# Reading a Binder Interface on a Bacterial TIR Domain

The surface patch considered here mixes two kinds of chemistry. Exposed aromatic rings and small nonpolar side chains invite a greasy partner, while a dense scatter of acidic side chains surrounds them and repels negative charge. A loop also leaves backbone groups open to hydrogen bonding. A binder has to bury the first, answer the second and reach the third, all from one rigid shape.

The target is a TIR domain-containing protein from Bacteria. The binder is a 90-residue helical minibinder. Every structure and every binding outcome below is a computer estimate drawn from predicted interfaces; nothing has been measured in a lab.

Target sequence: MERHSQALRLFFSYSHKDDLLREQLETHLKLLQRQGLIQPWNDRRILPGDDWAGEIDDNLNRADIILLLVSADFIASDYCYDNEMSRAMERHEAGEARVIPIILRPVDWRDTPFNKLSWLPQNGEPVTQWGDRDAAWLNVETGIKQVVQSQQRR

Starting binder sequence: SKEERIERFAKRIFKALIKIFKKYGLEIDEEAVKKSARYLAEKLKSEKEVDKFIELTKKQSEKEPPETQIDVYRIALNVLRKIEKERAKQ

Structure prediction before any mutation:
């Protein structure tokens, strides 16, 4: 049918020190994108000469799903943790967006505002601790797909 | 007029952002800075808020020094949101 008319907007909130891991995840989500189920966005898509502040702000405020790519660098960053994560949680609590924490690297995240959310990978092990990185991303992708399917039943 | 106010705020914000880019040796895309400064200016409601935005953006950049162009805009947005939250409490 109209595969692109119901694509969920997917915002990546991440530390630039995790850009390689963010890229791996986005590659694994490519099938969902090709199927018109999601429309991913991250700040690496902003072009020279564009309104960079507006692009970041608009996409965070319009996203249907917000992925928090959690690491020590993410938590240490005021703009990731204090701004983007805080805004994401407000939108989640208001029912405007679904927040999904993805634990990239070993870090103590249990005192964060998102500690009670259903986070990925499902087995609790940070992505970089899996013996098979593709298997870790498959687990993460599966969890994201389940959320996408649940949002489309609304 | 409202347009004249926004342009005045944008010029002040533009200058403040350029200072940060220069201080940390970051590549400057003047067109992007100009557009972003206008975006930020549209969200601020008074000269007092612009004063606070400039002050807090400078302080935040010293606390968490930007390493990329994107970091500067993220700092600015963080500060904008703090100002908007403060306004909402009043």
């Amino acid at each position: 049918m109209e595969r692109h008319s119901q694509a969920l907007r997917l915002f990546f909130s991440y530390s630039h020190k995790d850009d390689l891991l963010r890229e791996q995840l986005e590659t694994h989500l490519k099938l969902l994108q090709r199927q018109g189920l999601i429309q991913p966005w991250n700040d690496r898509r902003i072009l020279p000469g564009d309104d960079w502040a507006g692009e970041i702000d608009d996409n965070l405020n319009r996203a249907d799903i917000i992925l928090l790519l959690v690491s020590a660098d993410f938590i240490a960053s005021d703009y990731c943790y204090d701004n983007e994560m805080s805004r994401a949680m407000e939108r989640h609590e208001a029912g405007e967006a679904r927040v999904i924490p993805i634990i990239l690297r070993p870090v103590d995240w249990r005192d964060t505002p998102f500690n009670k959310l259903s986070w990925l990978p499902q087995n609790g092990e940070p992505v970089t601790q899996w013996g098979d990185r593709d298997a870790a991303w498959l687990n993460v992708e599966t969890g994201i797909k389940q959320v996408v399917q649940s949002q489309q039943r609304r | 007029s409202k347009e004249e106010r926004i342009e005045r705020f944008a010029k002040r914000i533009f200058k403040a952002l350029i200072k940060i880019f220069k201080k940390y040796g970051l590549e400057i895309d003047e067109e992007a800075v100009k557009k972003s400064a206008r975006y930020l200016a549209e969200k601020l409601k008074s000269e007092k808020e612009v004063d606070k935005f400039i002050e807090l953006t400078k302080k935040q950049s010293e606390k968490e020094p930007p390493e990329t162009q994107i970091d500067v805009y993220r700092i600015a947005l963080n500060v904008l949101r703090k100002i908007e939250k403060e306004r909402a409490k009043q």

Each variant is compared with the parent, meaning the best design so far. The starting binder is the first parent.

## 1. Leu40 to Phe, Glu64 to Leu, Leu77 to Phe

Q: What happens when helix 2 gains a ring at position 40, the loop before helix 4 loses a charge at 64, and helix 4 gains a ring at 77?

A: The variant is predicted to diminish binding severely, so the parent stays. In the parent, the binder's Leu77 packs against target Ala53, Ile56 and Asp57, while Glu64 hydrogen-bonds to target Ser77 and the backbone of Asp78. Leu40 makes only slight contact with Ala53. The variant yields no reliable docked arrangement, so its new contacts can't be read. Losing Glu64's polar group may contribute, but the three mutations can't be separated.

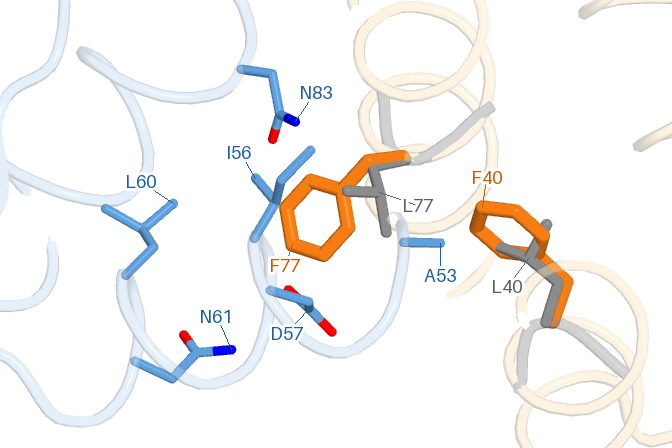
Leu77 to Phe and Leu40 to Phe laid onto the parent's pose, with old side chains gray, new ones orange, and target Ala53, Ile56, Asp57, Leu60, Asn61 and Asn83 blue. Throughout, dashed lines are the polar contacts of just the one model drawn; the description keeps to bonds found in a majority of the models.

## 2. Ser36 to Ala, Tyr73 to Ile

Q: Can helix 2 give up a hydroxyl at 36 while helix 4 trades an aromatic ring for a branched aliphatic chain at 73?

A: Predicted affinity is far lower, and the parent is kept. The binder's Ser36 hydrogen-bonds to target Asp51 and to the backbone of Trp52 and Ala53; Ala36 has only faint contact with Asp51 and Ala53. Ile73 still packs on Trp52 and Ala53, as Tyr73 does. The likeliest reason is that alanine has no polar side-chain group to replace those hydrogen bonds, though the pairing leaves some doubt.

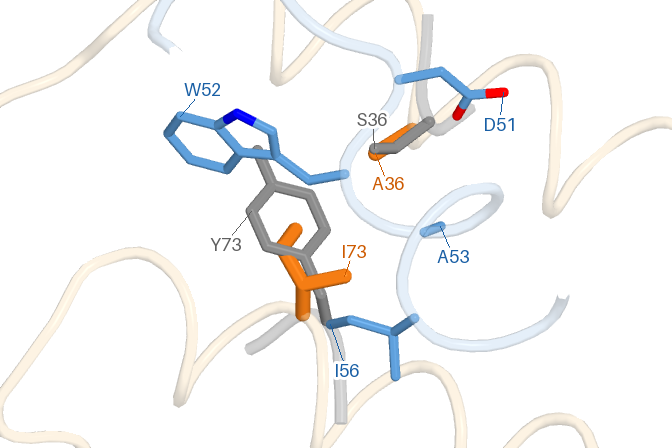
Tyr73 to Ile and Ser36 to Ala beside target Asp51, Trp52, Ala53 and Ile56.

## 3. Lys35 to Ser, Leu77 to Asp

Q: What if helix 2 loses a positive charge at 35 and helix 4 swaps a greasy residue for an acid at 77?

A: This variant is predicted to diminish binding, and the parent remains. The binder also docks differently. Lys35 had hydrogen-bonded to the backbone of target Gly49 and packed on Asp50 and Asp51; Ser35 now lies loosely near Gln122 and Asn123. Asp77 forms a salt bridge with target Arg110 and packs on Trp119. An acid probably suits the original nonpolar spot, next to Asp57, poorly, but either mutation could have shifted the pose.

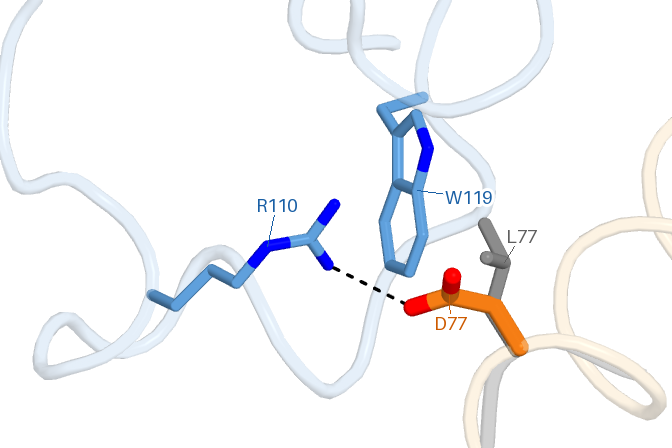
Leu77 to Asp, with the old binder laid onto the new pose, near target Arg110 and Trp119.

## 4. Ala32 to Trp, Glu64 to Leu

Q: Does a very large ring at 32 on helix 2 work alongside a leucine at loop position 64?

A: Binding is predicted to fall drastically; the parent holds its place. The binder's small Ala32 packs on target Gly49 and Trp52, and Glu64 makes the polar contacts already described. The model finds no dependable pose for the variant. Tryptophan's bulk may not fit where alanine sits, but Glu64 to Leu is an equally open suspect.

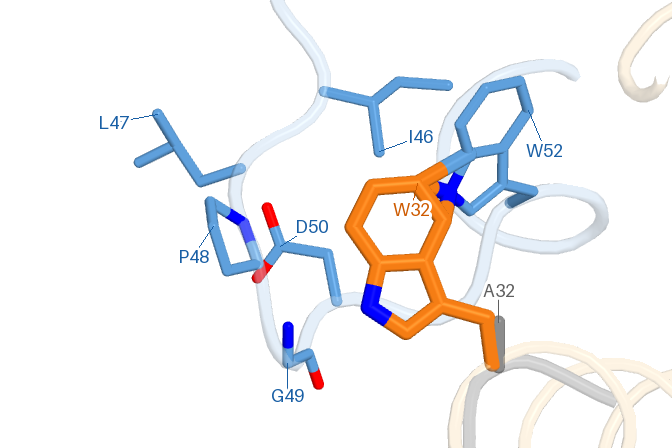
Ala32 to Trp near target Ile46, Leu47, Pro48, Gly49, Asp50 and Trp52.

## 5. Asp29 to Glu, Leu77 to Ile

Q: How do two conservative mutations fare, one lengthening an acid in the loop before helix 2, the other reshaping an aliphatic residue on helix 4?

A: Surprisingly badly: predicted affinity is much lower, and the parent is unchanged. Glu29 keeps the hydrogen bond to the backbone of target Gly49 and adds packing on Pro48. Ile77 still packs on Ala53 and Asp57 but loses Ile56. Nearby, the binder's Glu31, Ala32 and Lys35 each lose a packing contact, with Gly49, Trp52 and Asp50 respectively. The changed shape at 77 may matter, but these modest losses don't fully explain so large a drop.

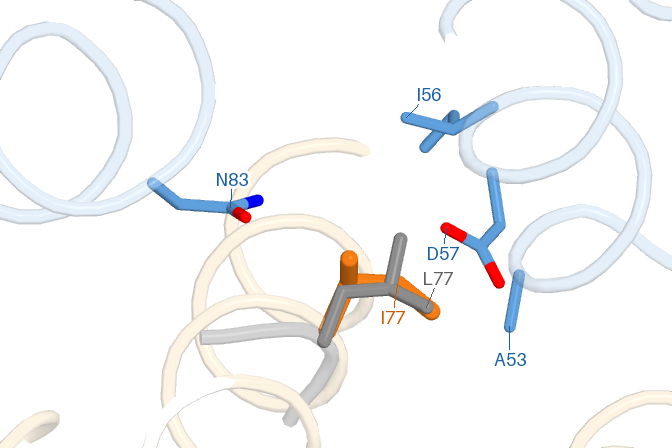
Leu77 to Ile beside target Ala53, Ile56, Asp57 and Asn83.

## 6. Leu40 to Phe, Asn78 to Tyr

Q: What do two new rings do, one at 40 on helix 2 and one at 78 on helix 4?

A: They are predicted to boost binding, and this variant becomes the new parent. Phe40 packs on target Ala53, which Leu40 hardly met. Tyr78 packs on Asp78, Tyr79, Asp82 and Asn83, where Asn78 reached only Asn83. The larger side chains plausibly bury more surface, though the gain can't be divided between them. Phe40 also appeared in the first variant, so it isn't ruinous in every setting.

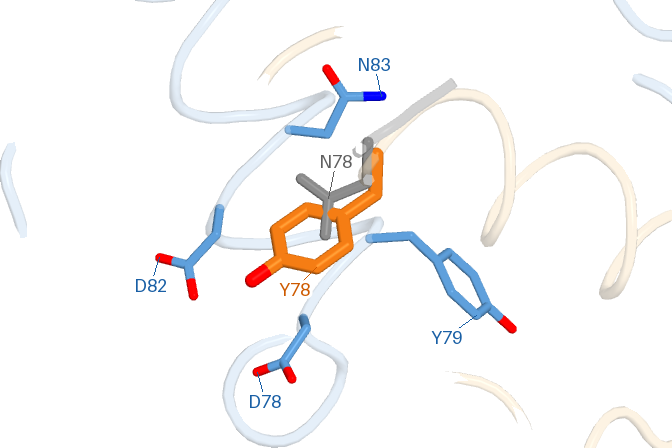
Asn78 to Tyr beside target Asp78, Tyr79, Asp82 and Asn83.

## 7. Glu31 to Tyr, Ala32 to Leu, Arg74 to His

Q: Can helix 2 take two bulkier residues at 31 and 32 while helix 4 swaps arginine for histidine at 74?

A: No: predicted affinity collapses, and the parent carries on. Its Arg74 hydrogen-bonds to target His16 and the backbone of Tyr14, packs on Tyr79 and forms a salt bridge with Glu84. With no trustworthy pose for the variant, the fate of those contacts is unknown. Histidine is shorter and less reliably charged, one possible reason among three mutations.

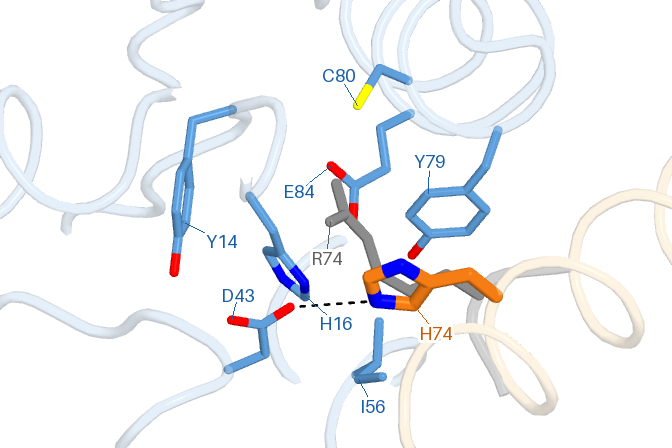
Arg74 to His near target Tyr14, His16, Asp43, Ile56, Tyr79, Cys80 and Glu84.

## 8. Ala32 to Gly, Tyr78 to Ile

Q: What if helix 2 is trimmed at 32 and the ring at 78 on helix 4 becomes isoleucine?

A: Predicted affinity hardly moves, so the parent stays. Gly32 only grazes target Gly49, Asp50 and Trp52. Ile78 keeps Asp78 and Tyr79 but gives up Asp82 and Asn83. Elsewhere, the binder's Asp29 gains a hydrogen bond to Trp52, while Glu64 loses its contacts with Ser77. These gains and losses may offset one another.

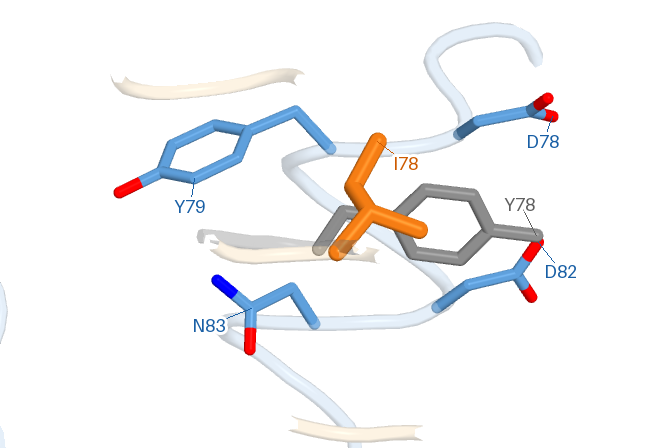
Tyr78 to Ile beside target Asp78, Tyr79, Asp82 and Asn83.

## 9. Glu64 to Arg, Glu67 to Asp, Arg74 to Glu

Q: What follows from reversing charge at loop position 64 and helix 4 position 74, while shortening an acid at loop position 67?

A: The prediction is a severe loss of binding, leaving the parent in place. Arg74 sits by target Glu84 in a salt bridge, and Glu64 hydrogen-bonds to Ser77. Glu67 has only a glancing contact with Lys17. No pose for the variant can be relied on. Glu74 would put negative charge near Glu84, a plausible source of repulsion, but the mutations aren't tested apart.

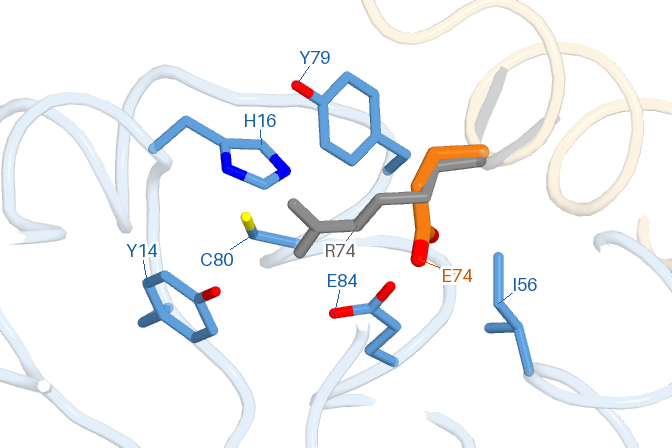
Arg74 to Glu laid onto the parent's pose, near target Tyr14, His16, Ile56, Tyr79, Cys80 and Glu84.

## 10. Asp29 to Ile, Lys35 to Gln, Tyr78 to Ile

Q: Can the binder drop an acid at 29, a positive charge at 35 and a ring at 78 together?

A: It is predicted to lose most of its binding, and the parent survives. Both Asp29 and Lys35 hydrogen-bond to the backbone of target Gly49, and Lys35 also packs on Asp51. The variant's docking is too uncertain to interpret. Since Ile78 was tolerated beside Gly32, suspicion leans toward 29 and 35: isoleucine can't hydrogen-bond through its side chain, and glutamine lacks lysine's charge.

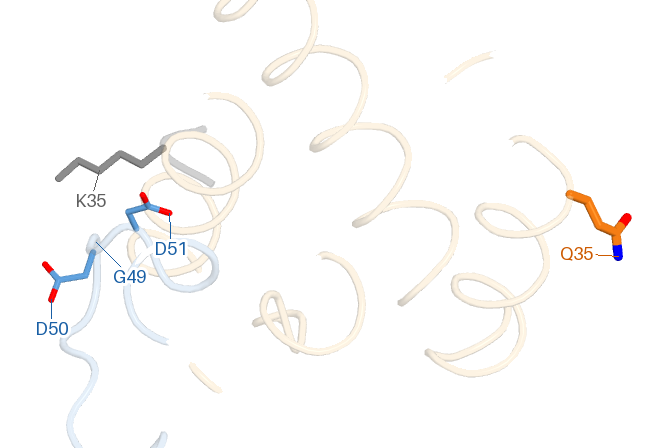
Lys35 to Gln laid onto the parent's pose, near target Gly49, Asp50 and Asp51.

## 11. Thr68 to Asn

Q: Does a single polar swap at 68, in the loop before helix 4, matter?

A: Barely, if at all: predicted affinity is about the same, and the parent is retained. Neither Thr68 nor Asn68 holds a steady contact with the target, which fits the flat result.

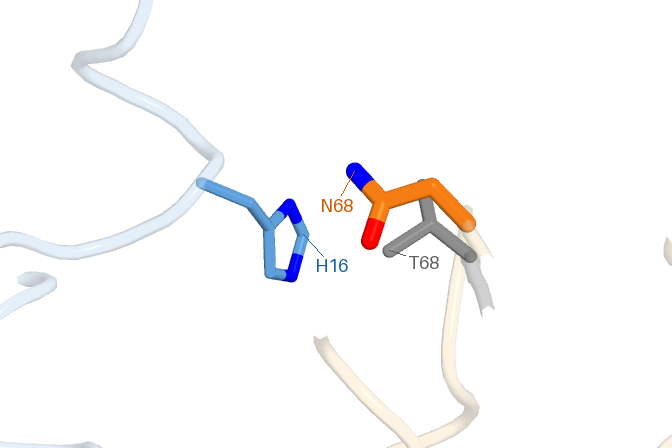
Thr68 to Asn, with target His16 shown.

## 12. Glu31 to Asn

Q: What does removing the negative charge at 31, early in helix 2, do by itself?

A: Binding is predicted to stay level, and the parent is kept. Glu31 packs on target Gly49; Asn31 touches it only lightly, and the binder's neighboring Ala32 loses its packing on Trp52. The contact at 31 seems to contribute little.

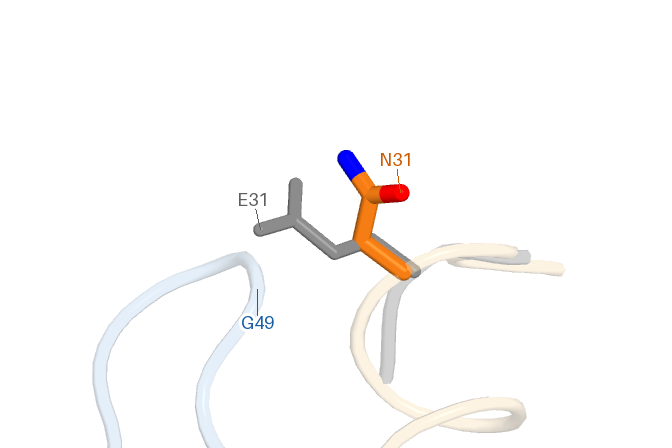
Glu31 to Asn beside target Gly49.

## 13. Ala32 to Ser, Lys45 to Glu, Ile70 to Ala

Q: How does the binder respond to a small hydroxyl at 32, a reversed charge at loop position 45 and a trimmed side chain at 70 on helix 4?

A: Predicted affinity is higher, and this variant becomes the parent. Ser32 still packs on target Gly49 and adds hydrogen bonds to Trp52 and to the backbone of Gly49 and Asp50. Ala70 keeps Asp43 and Trp52 but loses His16 and Ile56. Position 45 has no steady target contact before or after. Serine's added polarity at little cost in size is the most visible gain, but the credit remains shared.

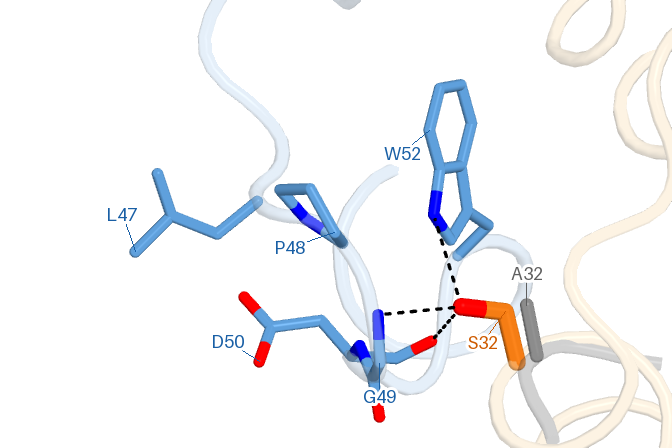
Ala32 to Ser near target Leu47, Pro48, Gly49, Asp50 and Trp52.

## 14. Tyr39 to His, Thr68 to His

Q: What do two histidines do, one replacing a tyrosine on helix 2 and one in the loop at 68?

A: The predicted effect is close to nil, so the parent stands. His39 keeps its packing on target Ala53 and Gly54 but loses Asp51 and both contacts with Asp57. His68 newly packs on Arg44 and Trp52. Also, the binder's Arg74 gains a salt bridge with Asp43 while Asp71 loses a hydrogen bond to Tyr79. New contacts may be compensating for lost ones.

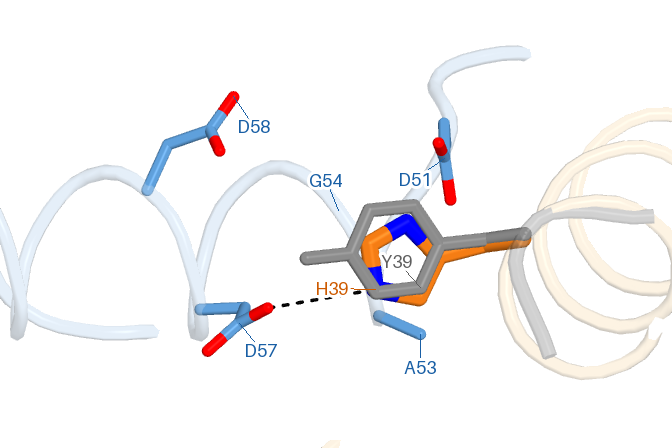
Tyr39 to His beside target Asp51, Ala53, Gly54, Asp57 and Asp58.

## 15. Asp71 to Glu

Q: What does one extra carbon do to the acid at 71 on helix 4?

A: It is predicted to boost binding, and the variant becomes the parent. Glu71 keeps the hydrogen bonds to target His16 and Tyr79 and the packing on His16, then adds packing on Tyr79. The longer side chain's extra reach is a reasonable explanation. Arg74's salt bridge with Asp43 appears here too, but it also appeared in the previous, neutral variant, so it is weaker evidence.

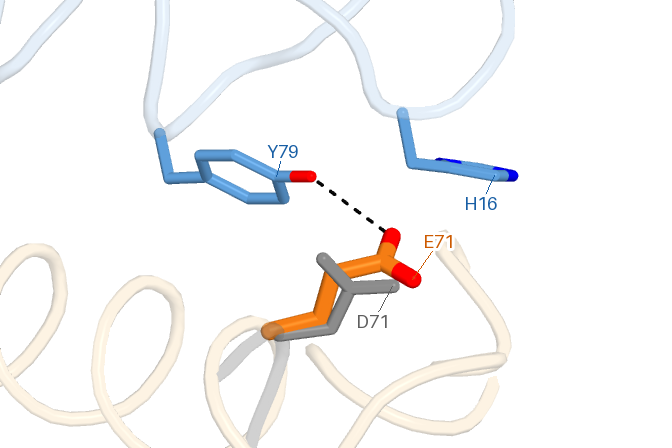
Asp71 to Glu beside target His16 and Tyr79.

## 16. Ser36 to Asp, Gln69 to Tyr

Q: Can helix 2 take an acid at 36 while helix 4 takes a ring at 69?

A: Predicted affinity is far lower, and the parent is not replaced. Asp36 retains the hydrogen bonds to the backbone of target Trp52 and Ala53 and packs more widely, but its negative charge now lies close to Asp51. Tyr69 packs on Trp52, as Gln69 did, and the binder's Ser32 loses its hydrogen bond to Trp52. Charge repulsion is a likely factor, though not an isolated one.

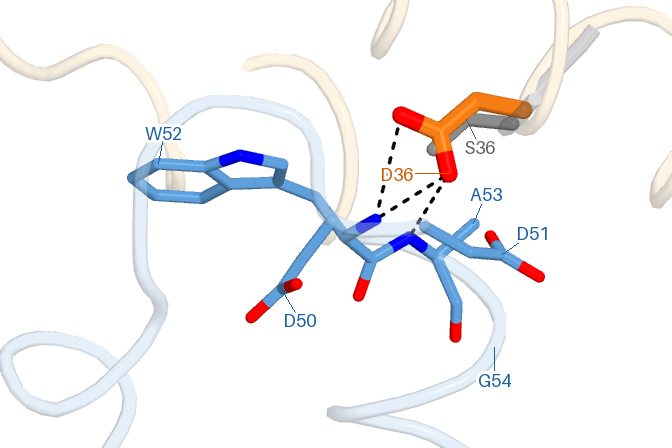
Ser36 to Asp near target Asp50, Asp51, Trp52, Ala53 and Gly54.

## The design that stands

The overall best is the variant with Asp71 to Glu, which also carries Phe40, Tyr78, Ser32, Glu45 and Ala70. Its predicted affinity is far higher than the starting binder's.

Final binder sequence: SKEERIERFAKRIFKALIKIFKKYGLEIDEESVKKSARYFAEKLESEKEVDKFIELTKKQSEKEPPETQAEVYRIALYVLRKIEKERAKQ

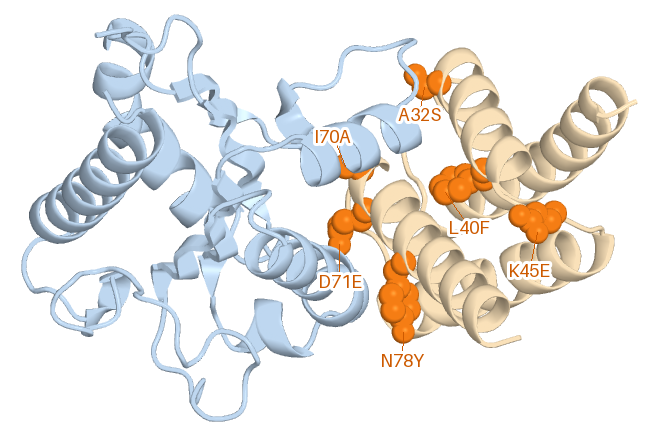
The whole final complex, with the target pale blue, the binder pale orange, and side chains that differ from the start shown as orange spheres.

## What this target wants from a binder

The predictions favor a helix 2 that is small and polar where it meets the loop and the start of the next target helix. Position 36 looks best as serine: alanine and aspartate both came with steep predicted losses, each alongside another mutation. At 32, small residues are tolerated and serine appears in an improved design, while the variants with leucine or tryptophan there failed in company. Lys35 offers positive charge to target Asp50 and Asp51, and both variants lacking it fared worse, though never on its own account alone.

On helix 4, leucine at 77 is the safest choice beside target Ala53, Ile56 and Asp57; phenylalanine, aspartate and isoleucine all accompanied losses. Arginine at 74 suits the acidic target residues Asp43 and Glu84, and the variants replacing it failed, again in combination. Glutamate at 71 has the clearest support, since it was tested alone. A broad side chain at 78 can cover target Tyr79 and its neighbors, but isoleucine was tolerated once, so the ring isn't strictly required. In the loop, keeping Glu64 is prudent despite nearby Asp78, because every variant without it did badly.

Positions 31 and 68 look permissive. What the predictions advise against is new negative charge near the target's acids, lost hydrogen bonds to its exposed backbone, and bulk where a small side chain already fits.